# Side-chain substitutions in a minibinder against a Heimdallarchaeum OB-fold protein

The target is a Zn-ribbon domain-containing OB-fold protein from Heimdallarchaeum, or possibly one domain of it: MESILNSFIEGLKNEKILYNRCNQCKKNFLPPTYHCPTCGNDKLEIKEAQKEGTIETFTVVHVAPTDFVKEAPYIVGIVQLNDDLRIMARIKSTQNENINVGDKVKAAFDKKKQDASILFFTF

The starting design is a 66-residue minibinder: MSFLQNMSPEEFEEFLRQLLKKGFKVVLSDDKGRAIIYIYDKKGNYLFSVVGDEKTLKEIVEKVLQ

Here is the predicted structure of the unmutated complex.
């Protein structure tokens, strides 16, 4: 058995978002771990999240480029999925529109070598 | 590199600095070559986690917290 984080990464490679529900405090969180980050309990269930959610909050992240001053701003935010589940990820607009709190987003999965990542697009 | 969140190390470093400036709290835990960063608001409520390469995440956290 590898770590529980390996199972989460393999899930992403298969376009599945695994999360924990704590059986004591009823909080949902990801990635799956061995102890609830809210209450410390180890009675955890593993479940699969929906791939659509809403933007709860976001921020603009600026990175100073060495050669360019007109880089598009990068947007990072908190997306709320099913069951009060929060995930932080990069958010992109599919229609070159401003991003707003409450906008609907859909997960996209970027797979590389032994890694996988997730980001969200407005729709 | 933050393989979960589709961000470069530089983007994550800046994001983390913005959170710390607002009083958010961070806790790092490692797990066999990977690390998890737990993010709490200034009241201590758990919000979300970030997962990535252990060495990369530790270096970023050390840099922003010094």
């Amino acid at each position: 058995m590898e770590s529980i984080l390996n199972s989460f990464i393999e899930g992403l490679k298969n376009e599945k978002i695994l999360y924990n529900r704590c059986n004591q405090c009823k909080k949902n969180f990801l990635p799956p771990t061995y102890h609830c980050p809210t209450c410390g309990n180890d009675k955890l269930e593993i479940k699969e999240a929906q791939k659509e959610g809403t933007i709860e909050t976001f921020t603009v992240v600026h990175v100073a480029p060495t050669d360019f001053v007109k880089e598009a701003p990068y947007i990072v935010g908190i997306v709320q999925l099913n069951d009060d589940l929060r995930i932080m990820a990069r958010i992109k607009s599919t229609q070159n529109e401003n991003i707003n709190v409450g906008d609907k987003v859909k997960a996209a999965f970027d797979k590389k070598k032994q890694d996988a990542s997730i980001l969200f697009f407005t729709f | 590199m933050s393989f979960l969140q589709n961000m470069s190390p530089e983007e994550f470093e800046e994001f983390l600095r913005q959170l710390l400036k607002k009083g958010f709290k961070v806790v790092l835990s490692d797990d066999k070559g990977r690390a998890i960063i737990y993010i709490y608001d200034k009241k201590g409520n758990y919000l979300f986690s970030v997962v990535g390469d252990e060495k990369t995440l530790k270096e970023i956290v050390e840099k922003v917290l010094q």

The site centres on a largely hydrophobic strand surface formed by the target's Val61, Tyr74, Val76, Ile78 and Met88. The target also offers a helix bearing Leu5, Phe8 and Ile9, loop prolines at 31 and 37, and backbone hydrogen-bonding groups at Arg90 and Ile118.

All structures and changes in binding described here are computed rather than measured. Each variant is built from and compared with the current lead, initially the starting design. Residues belong to the binder unless assigned to the target.

## Variant 1: Asp14, Ser36, His46

This variant has aspartate in place of Glu14, serine in place of Ile36 and histidine in place of Tyr46; predicted binding is diminished. Position 14 loses the target's Val61, position 36 trades target Leu5 for Pro31, and the smaller ring at 46 keeps target Phe29 but loses Pro37. Gln18 also stops hydrogen-bonding to target Thr59. Thinner hydrophobic coverage plausibly explains the loss.

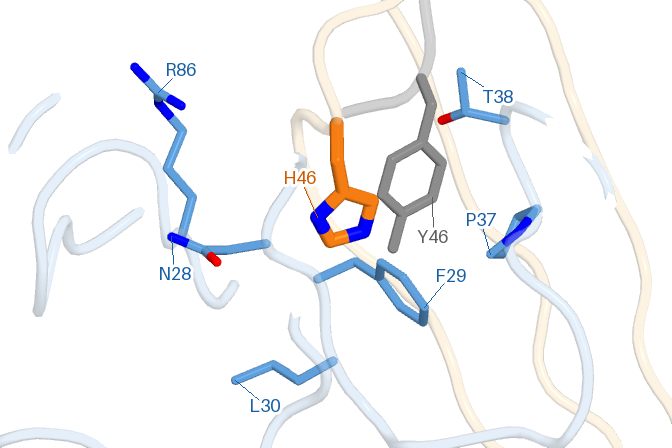
Histidine (orange) in place of Tyr46 (gray), with target residues including Phe29 and Pro37 (blue). Only one of the repeated predictions is pictured each time, with dashes for its possible hydrogen bonds; the text counts only contacts that most of the models share.

## Variant 2: Gly6, Val36, Val37

Should glycine be put in place of Asn6 and valine in place of both Ile36 and Ile37, recognition is predicted to continue essentially unaltered. Position 6 exchanges hydrogen bonds to the target's Asp110 and Ser117 for a backbone bond to its Ile118. Val36 reaches target Pro31 as well as Leu5, so gains may offset losses.

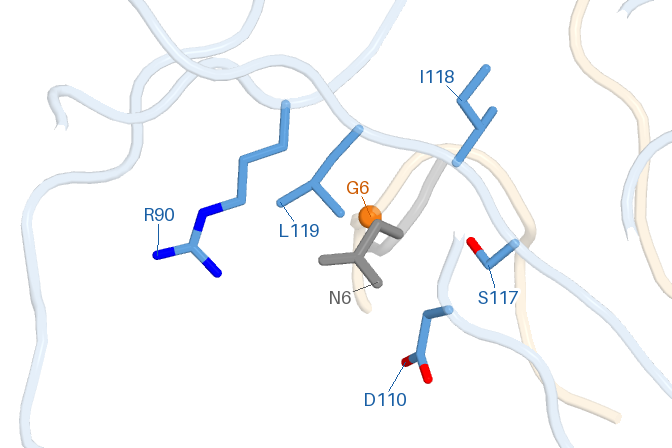
Glycine in place of Asn6, with target Asp110, Ser117 and Ile118.

## Variant 3: Trp10, Glu31, Ala47

If we introduce tryptophan in place of Glu10, glutamate in place of Asp31 and alanine in place of Leu47, we see steady predicted binding. Where Glu10 grazes the target's Val63, the indole covers its His62, Val63 and Ala64, without net benefit. Positions 31 and 47 remain peripheral.

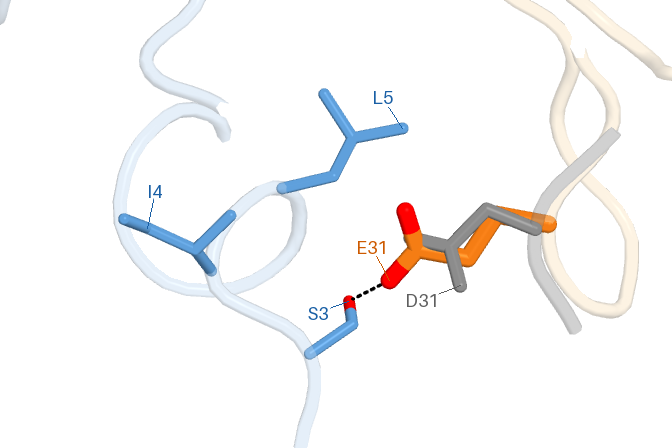
Glutamate in place of Asp31, with target Ser3, Ile4 and Leu5.

## Variant 4: Met46, Met48

The binder is altered by methionine in place of both Tyr46 and Phe48. Its predicted grip is thereby greatly loosened, and it cannot be placed reliably. In the current lead, Tyr46 rests on the target's Phe29 and Pro37, and Phe48 on its Ile78 and Met88. A flexible chain may be a poor replacement for one or both flat rings.

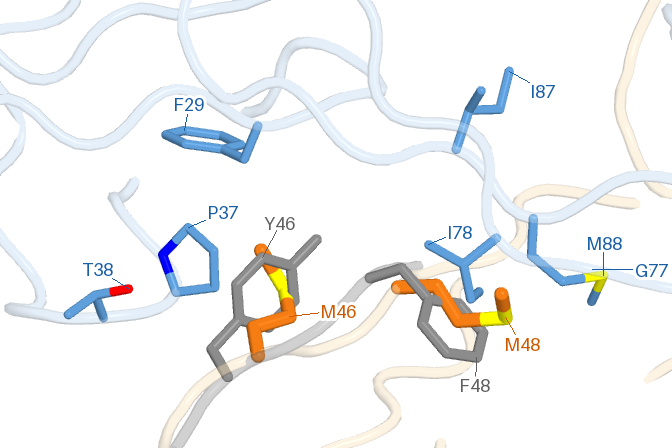
Methionine in place of Tyr46 and Phe48, overlaid on the earlier pose, with target Phe29, Pro37, Ile78 and Met88.

## Variant 5: Ala14, Tyr34

With alanine in place of Glu14 and tyrosine in place of Arg34, computed affinity holds steady. Ala14 only brushes the target's Val61, and Leu4 leaves target Phe8. Tyr34 keeps the contacts with target Leu5 and Ile9 and hydrogen-bonds to Asn6 on the same helix, perhaps compensating.

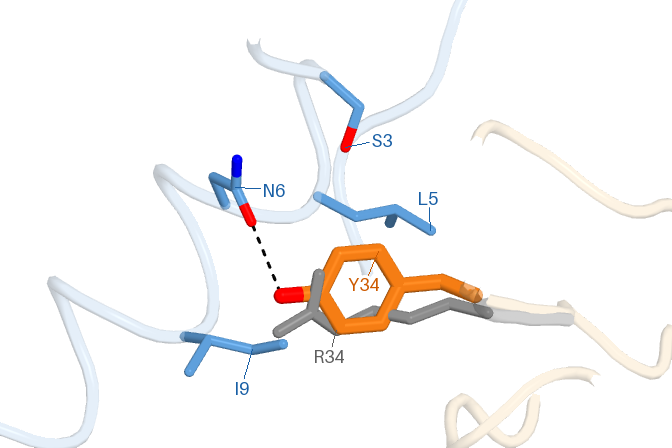
Tyrosine in place of Arg34, with target Leu5, Asn6 and Ile9.

## Variant 6: Trp7, Leu18, Arg46

This variant carries tryptophan in place of Met7, leucine in place of Gln18 and arginine in place of Tyr46; modelled binding is sharply diminished. No dependable complex emerges. Tryptophan may crowd the target's Val76 and Met88, leucine cannot hydrogen-bond to its Thr59, and arginine brings charge to its nonpolar Phe29 and Pro37; any of these could contribute.

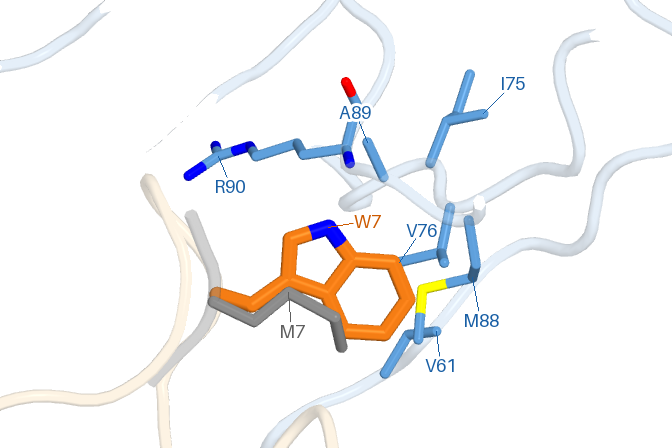
Tryptophan in place of Met7, overlaid on the earlier pose, with target Val76 and Met88.

## Variant 7: Met3, Met48, Ala51

Should methionine be put in place of both Phe3 and Phe48, and alanine in place of Val51, recognition is expected to deteriorate. The bound arrangement is uncertain. Since Phe3 hardly meets the target, likelier causes are the missing ring at 48 and the trimming of Val51, which lies against target Leu5 and Pro31.

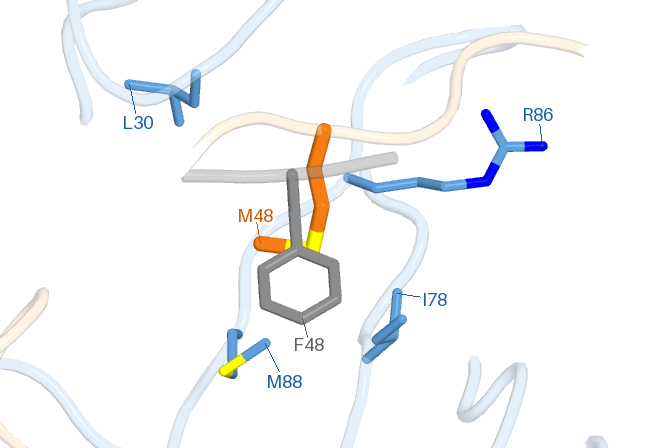
Methionine in place of Phe48, with target Ile78 and Met88.

## Variant 8: Lys34, His40, Tyr48

If we introduce lysine in place of Arg34, histidine in place of Tyr40 and tyrosine in place of Phe48, we see much looser predicted binding, with no trustworthy geometry. Histidine may be too short to keep Tyr40's hydrogen bond to the target's Pro37 backbone, and a hydroxyl at 48 may sit badly against target Ile78 and Met88.

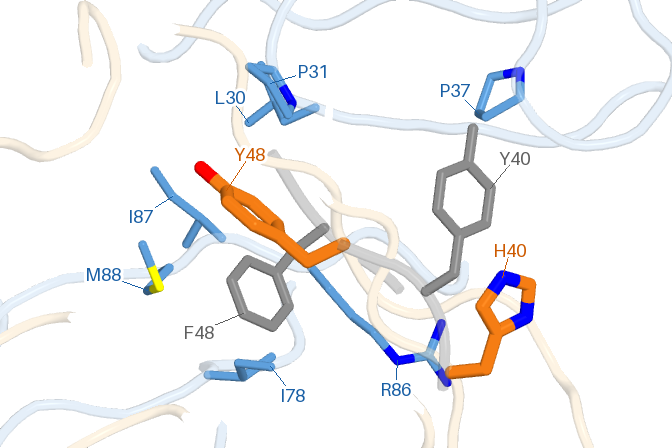
Tyrosine in place of Phe48 and histidine in place of Tyr40, with target Pro37, Ile78 and Met88.

## Variant 9: Leu3, Ala4

The binder is altered by leucine in place of Phe3 and alanine in place of Leu4. Its modelled grip is thereby tightened, and this becomes the current lead. Position 3 stays marginal, while Ala4 gives up the target's Phe8 but keeps the backbone bond to its Ile118. Elsewhere, Asn6 meets target Arg90, Lys32 hydrogen-bonds to the target's Met1 backbone, and Arg34 leans on target Asn6. Smaller side chains in this loop may let the whole binder settle more closely.

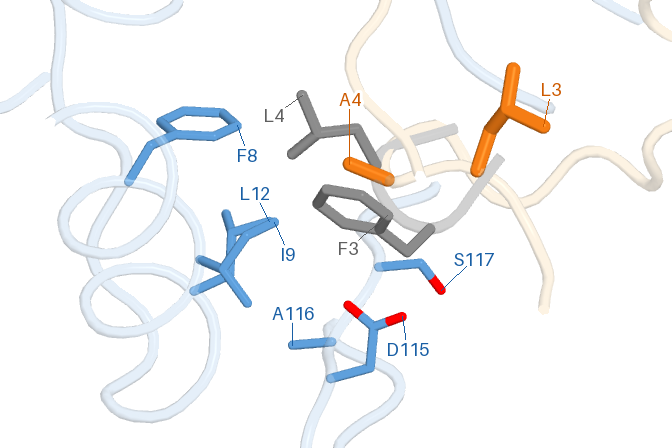
Alanine in place of Leu4 and leucine in place of Phe3, with target Phe8 and Ser117.

## Variant 10: Val2, Leu48, Pro49

With valine in place of Ser2, leucine in place of Phe48 and proline in place of Ser49, predicted affinity falls steeply. The binder's position is unresolved. Leucine removes the ring from the target's Ile78 and Met88, and proline, lacking an amide hydrogen, may disrupt the binder's third strand.

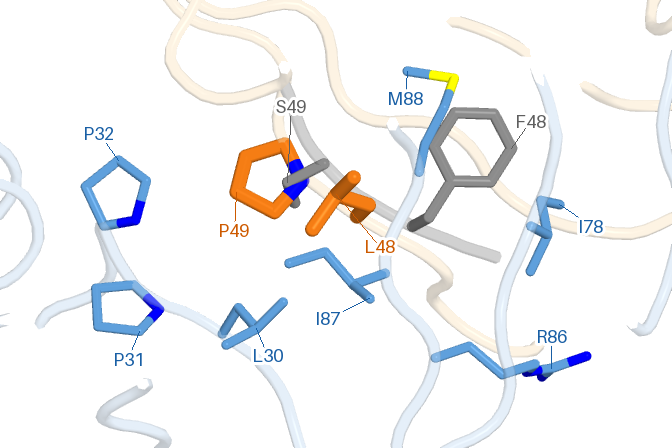
Leucine in place of Phe48 and proline in place of Ser49, with target Pro31, Ile78 and Met88.

## Variant 11: Asn49, Ala51

This variant has asparagine in place of Ser49 and alanine in place of Val51; computed binding is greatly diminished. Asn49 gains a hydrogen bond to the target's Pro31 backbone, but position 51 trades target Phe8 for Leu5. Asp31, Lys32 and Arg34 each lose a contact near the target's N-terminus, suggesting an unfavorable shift of the binder's sheet.

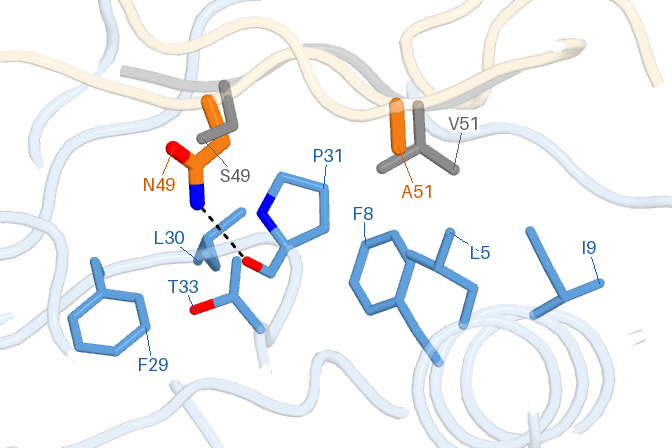
Alanine in place of Val51 and asparagine in place of Ser49, with target Leu5, Phe8 and Pro31.

## Variant 12: Glu2, Tyr34, Glu53

Should glutamate be put in place of both Ser2 and Asp53, and tyrosine in place of Arg34, predicted recognition will remain much the same. Neither glutamate engages the target. Tyr34 forfeits arginine's salt bridge to target Asp115 and backbone bond to Gln114 but still covers the target's helix. New contacts from Met1 to target Ile9 and Asp115 may compensate.

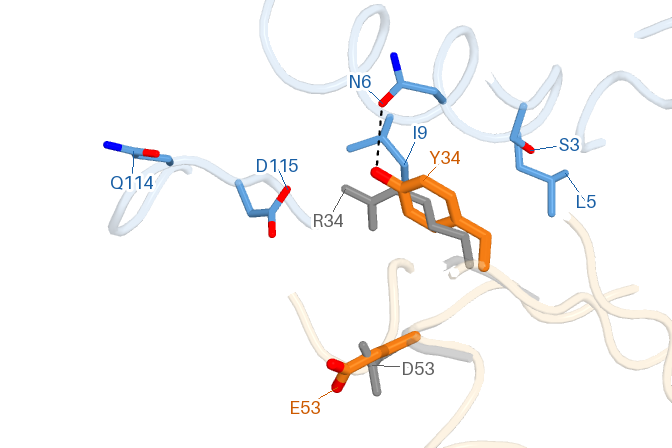
Tyrosine in place of Arg34 and glutamate in place of Asp53, with target Asn6, Ile9 and Asp115.

## Variant 13: Leu2, Gln3, Tyr7

If we introduce leucine in place of Ser2, glutamine in place of Leu3 and tyrosine in place of Met7, we see far looser modelled binding. Leu2 gains the target's Lys112 and Asp115, and Gln3 stays marginal, but Tyr7 abandons methionine's seat on target Val76 and Met88. As with tryptophan, a bulky ring may not fit there.

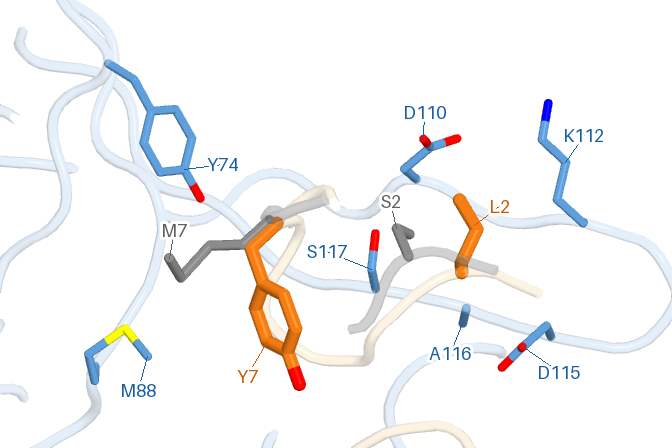
Leucine in place of Ser2 and tyrosine in place of Met7, with target Met88, Lys112 and Asp115.

## Variant 14: Lys34, Tyr49, Arg50

The binder is altered by lysine in place of Arg34, tyrosine in place of Ser49 and arginine in place of Val50. Its predicted grip is thereby severely loosened, leaving no credible structure to inspect. Bulk beside the target's Leu30 and Pro31, or charge near its Met88, could be responsible, and lysine cannot be excluded.

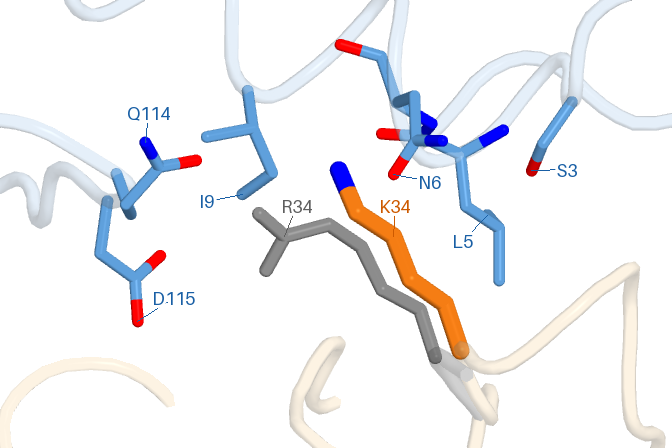
Lysine in place of Arg34, overlaid on the earlier pose, with target Asn6, Gln114 and Asp115.

## Variant 15: Tyr11, Glu34

With tyrosine in place of Glu11 and glutamate in place of Arg34, expected affinity holds steady. Tyr11 loses a hydrogen bond to the target's Tyr74 but lies across its Val61, Tyr74 and Val76. Glu34 retains only target Leu5. Either arginine's polar network matters little, or gains elsewhere mask its loss.

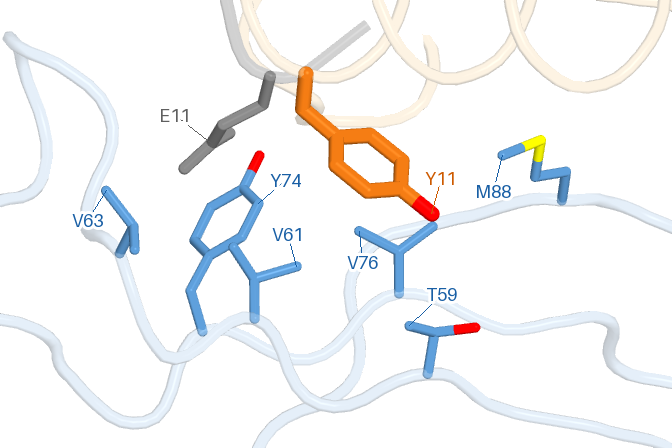
Tyrosine in place of Glu11, with target Val61, Tyr74 and Val76.

## Variant 16: Arg14, Glu15, Gln38

This variant carries arginine in place of Glu14, glutamate in place of Phe15 and glutamine in place of Tyr38; predicted binding is enhanced, making it the current lead. On the first helix, position 14 trades the target's Val61 for a hydrogen bond to its Tyr74, while position 15 keeps target Met88 and moves from Thr59 to Val76. Gln38 largely releases target Pro37, and Asn6 gains hydrogen bonds to target Arg90. The new bonds may help, but the contacts do not explain why two rings can be spared.

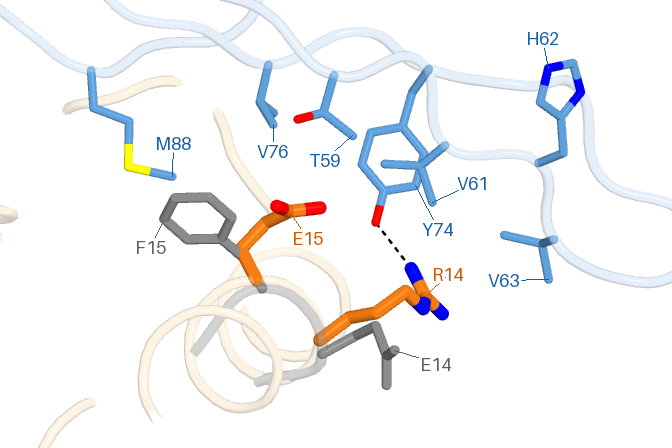
Glutamate in place of Phe15 and arginine in place of Glu14, with target Tyr74, Val76 and Met88.

## Variant 17: Lys18, Val39

Should lysine be put in place of Gln18 and valine in place of Ile39, recognition is expected to stay about level. Neither position holds the target in the current lead, and Lys18 merely skims target Thr59 and Val61.

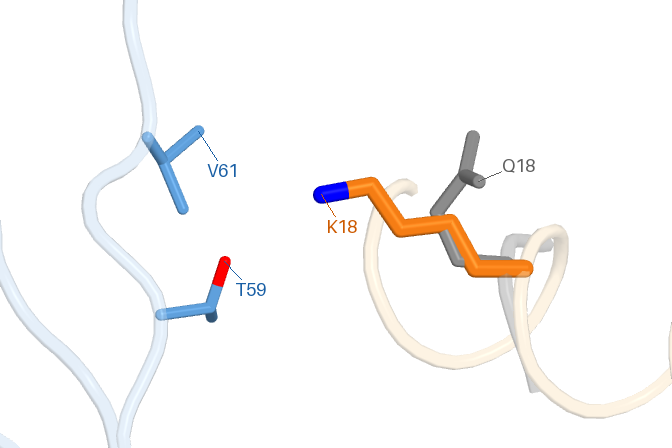
Lysine in place of Gln18, with target Thr59 and Val61.

## Variant 18: Thr2, Ser4, Lys6

If we introduce threonine in place of Ser2, serine in place of Ala4 and lysine in place of Asn6, we see much looser computed binding. Thr2 is peripheral, and Ser4 keeps the backbone bond to the target's Ile118. Lys6 forms a salt bridge with target Asp110 but loses asparagine's hydrogen bonds to target Arg90 and Ser117. Because glycine is tolerated in an earlier background, lysine's length or charge may matter more than the lost bonds.

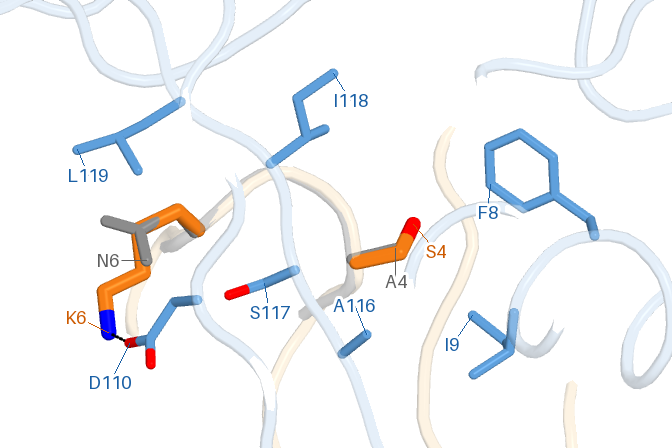
Lysine in place of Asn6 and serine in place of Ala4, with target Asp110, Ser117 and Ile118.

## Variant 19: Arg2, Thr8, Met11

The binder is altered by arginine in place of Ser2, threonine in place of Ser8 and methionine in place of Glu11. Its predicted grip is thereby tightened, and it becomes the current lead. Arg2 forms a salt bridge with the target's Glu71, despite approaching its like-charged Arg90, while Thr8 remains marginal. Met11 exchanges a salt bridge to target Arg90 for packing across target Glu71, Tyr74 and Arg90. Gln5, Met7 and Phe12 also gain packing, which may help outweigh hydrogen bonds lost by Asn6, Arg14 and Arg34.

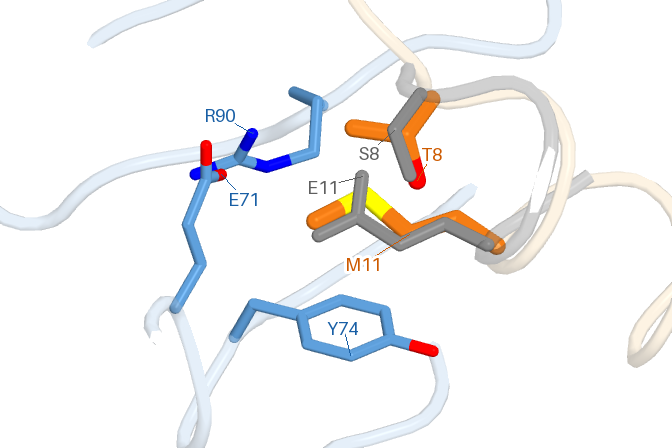
Methionine in place of Glu11 and threonine in place of Ser8, with target Glu71, Tyr74 and Arg90.

## The resulting design and what the target favors

The best design combines the substitutions of variants 9, 16 and 19, has a confidently modelled interface, and is predicted to bind far better than the start: MRLAQNMTPEMFERELRQLLKKGFKVVLSDDKGRAIIQIYDKKGNYLFSVVGDEKTLKEIVEKVLQ

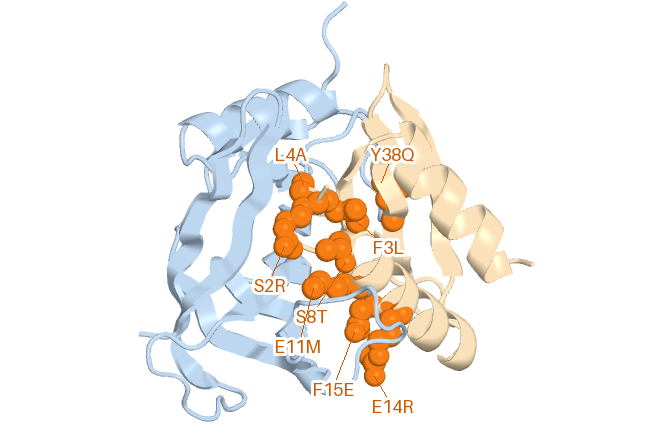
The final complex, with the target pale blue, the binder pale orange and side chains differing from the start as orange spheres.

Because no substitution is tested alone, positional preferences remain inferences. The predictions favor flexible, nonpolar Met7 and aromatic Phe48 around the target's Met88, Tyr46 and Tyr40 at its Pro37, and small Ser49 and branched Val51 beside its Pro31. They also favor an N-terminal binder loop whose backbone pairs with target Ile118 and Arg90, carrying small Ala4 and neutral, polar Asn6. Long side chains at 2, 11 and 14 (arginine, methionine and arginine) accompany gains around target Glu71 and Tyr74, whereas position 34 accepts arginine, tyrosine or glutamate.

The predictions disfavor rings at 7, lysine at 6, replacement of Tyr46 or Phe48, proline or larger residues at 49, and alanine at 51. In these models, an added hydrogen bond or peripheral contact does not rescue a variant that disturbs this central packing.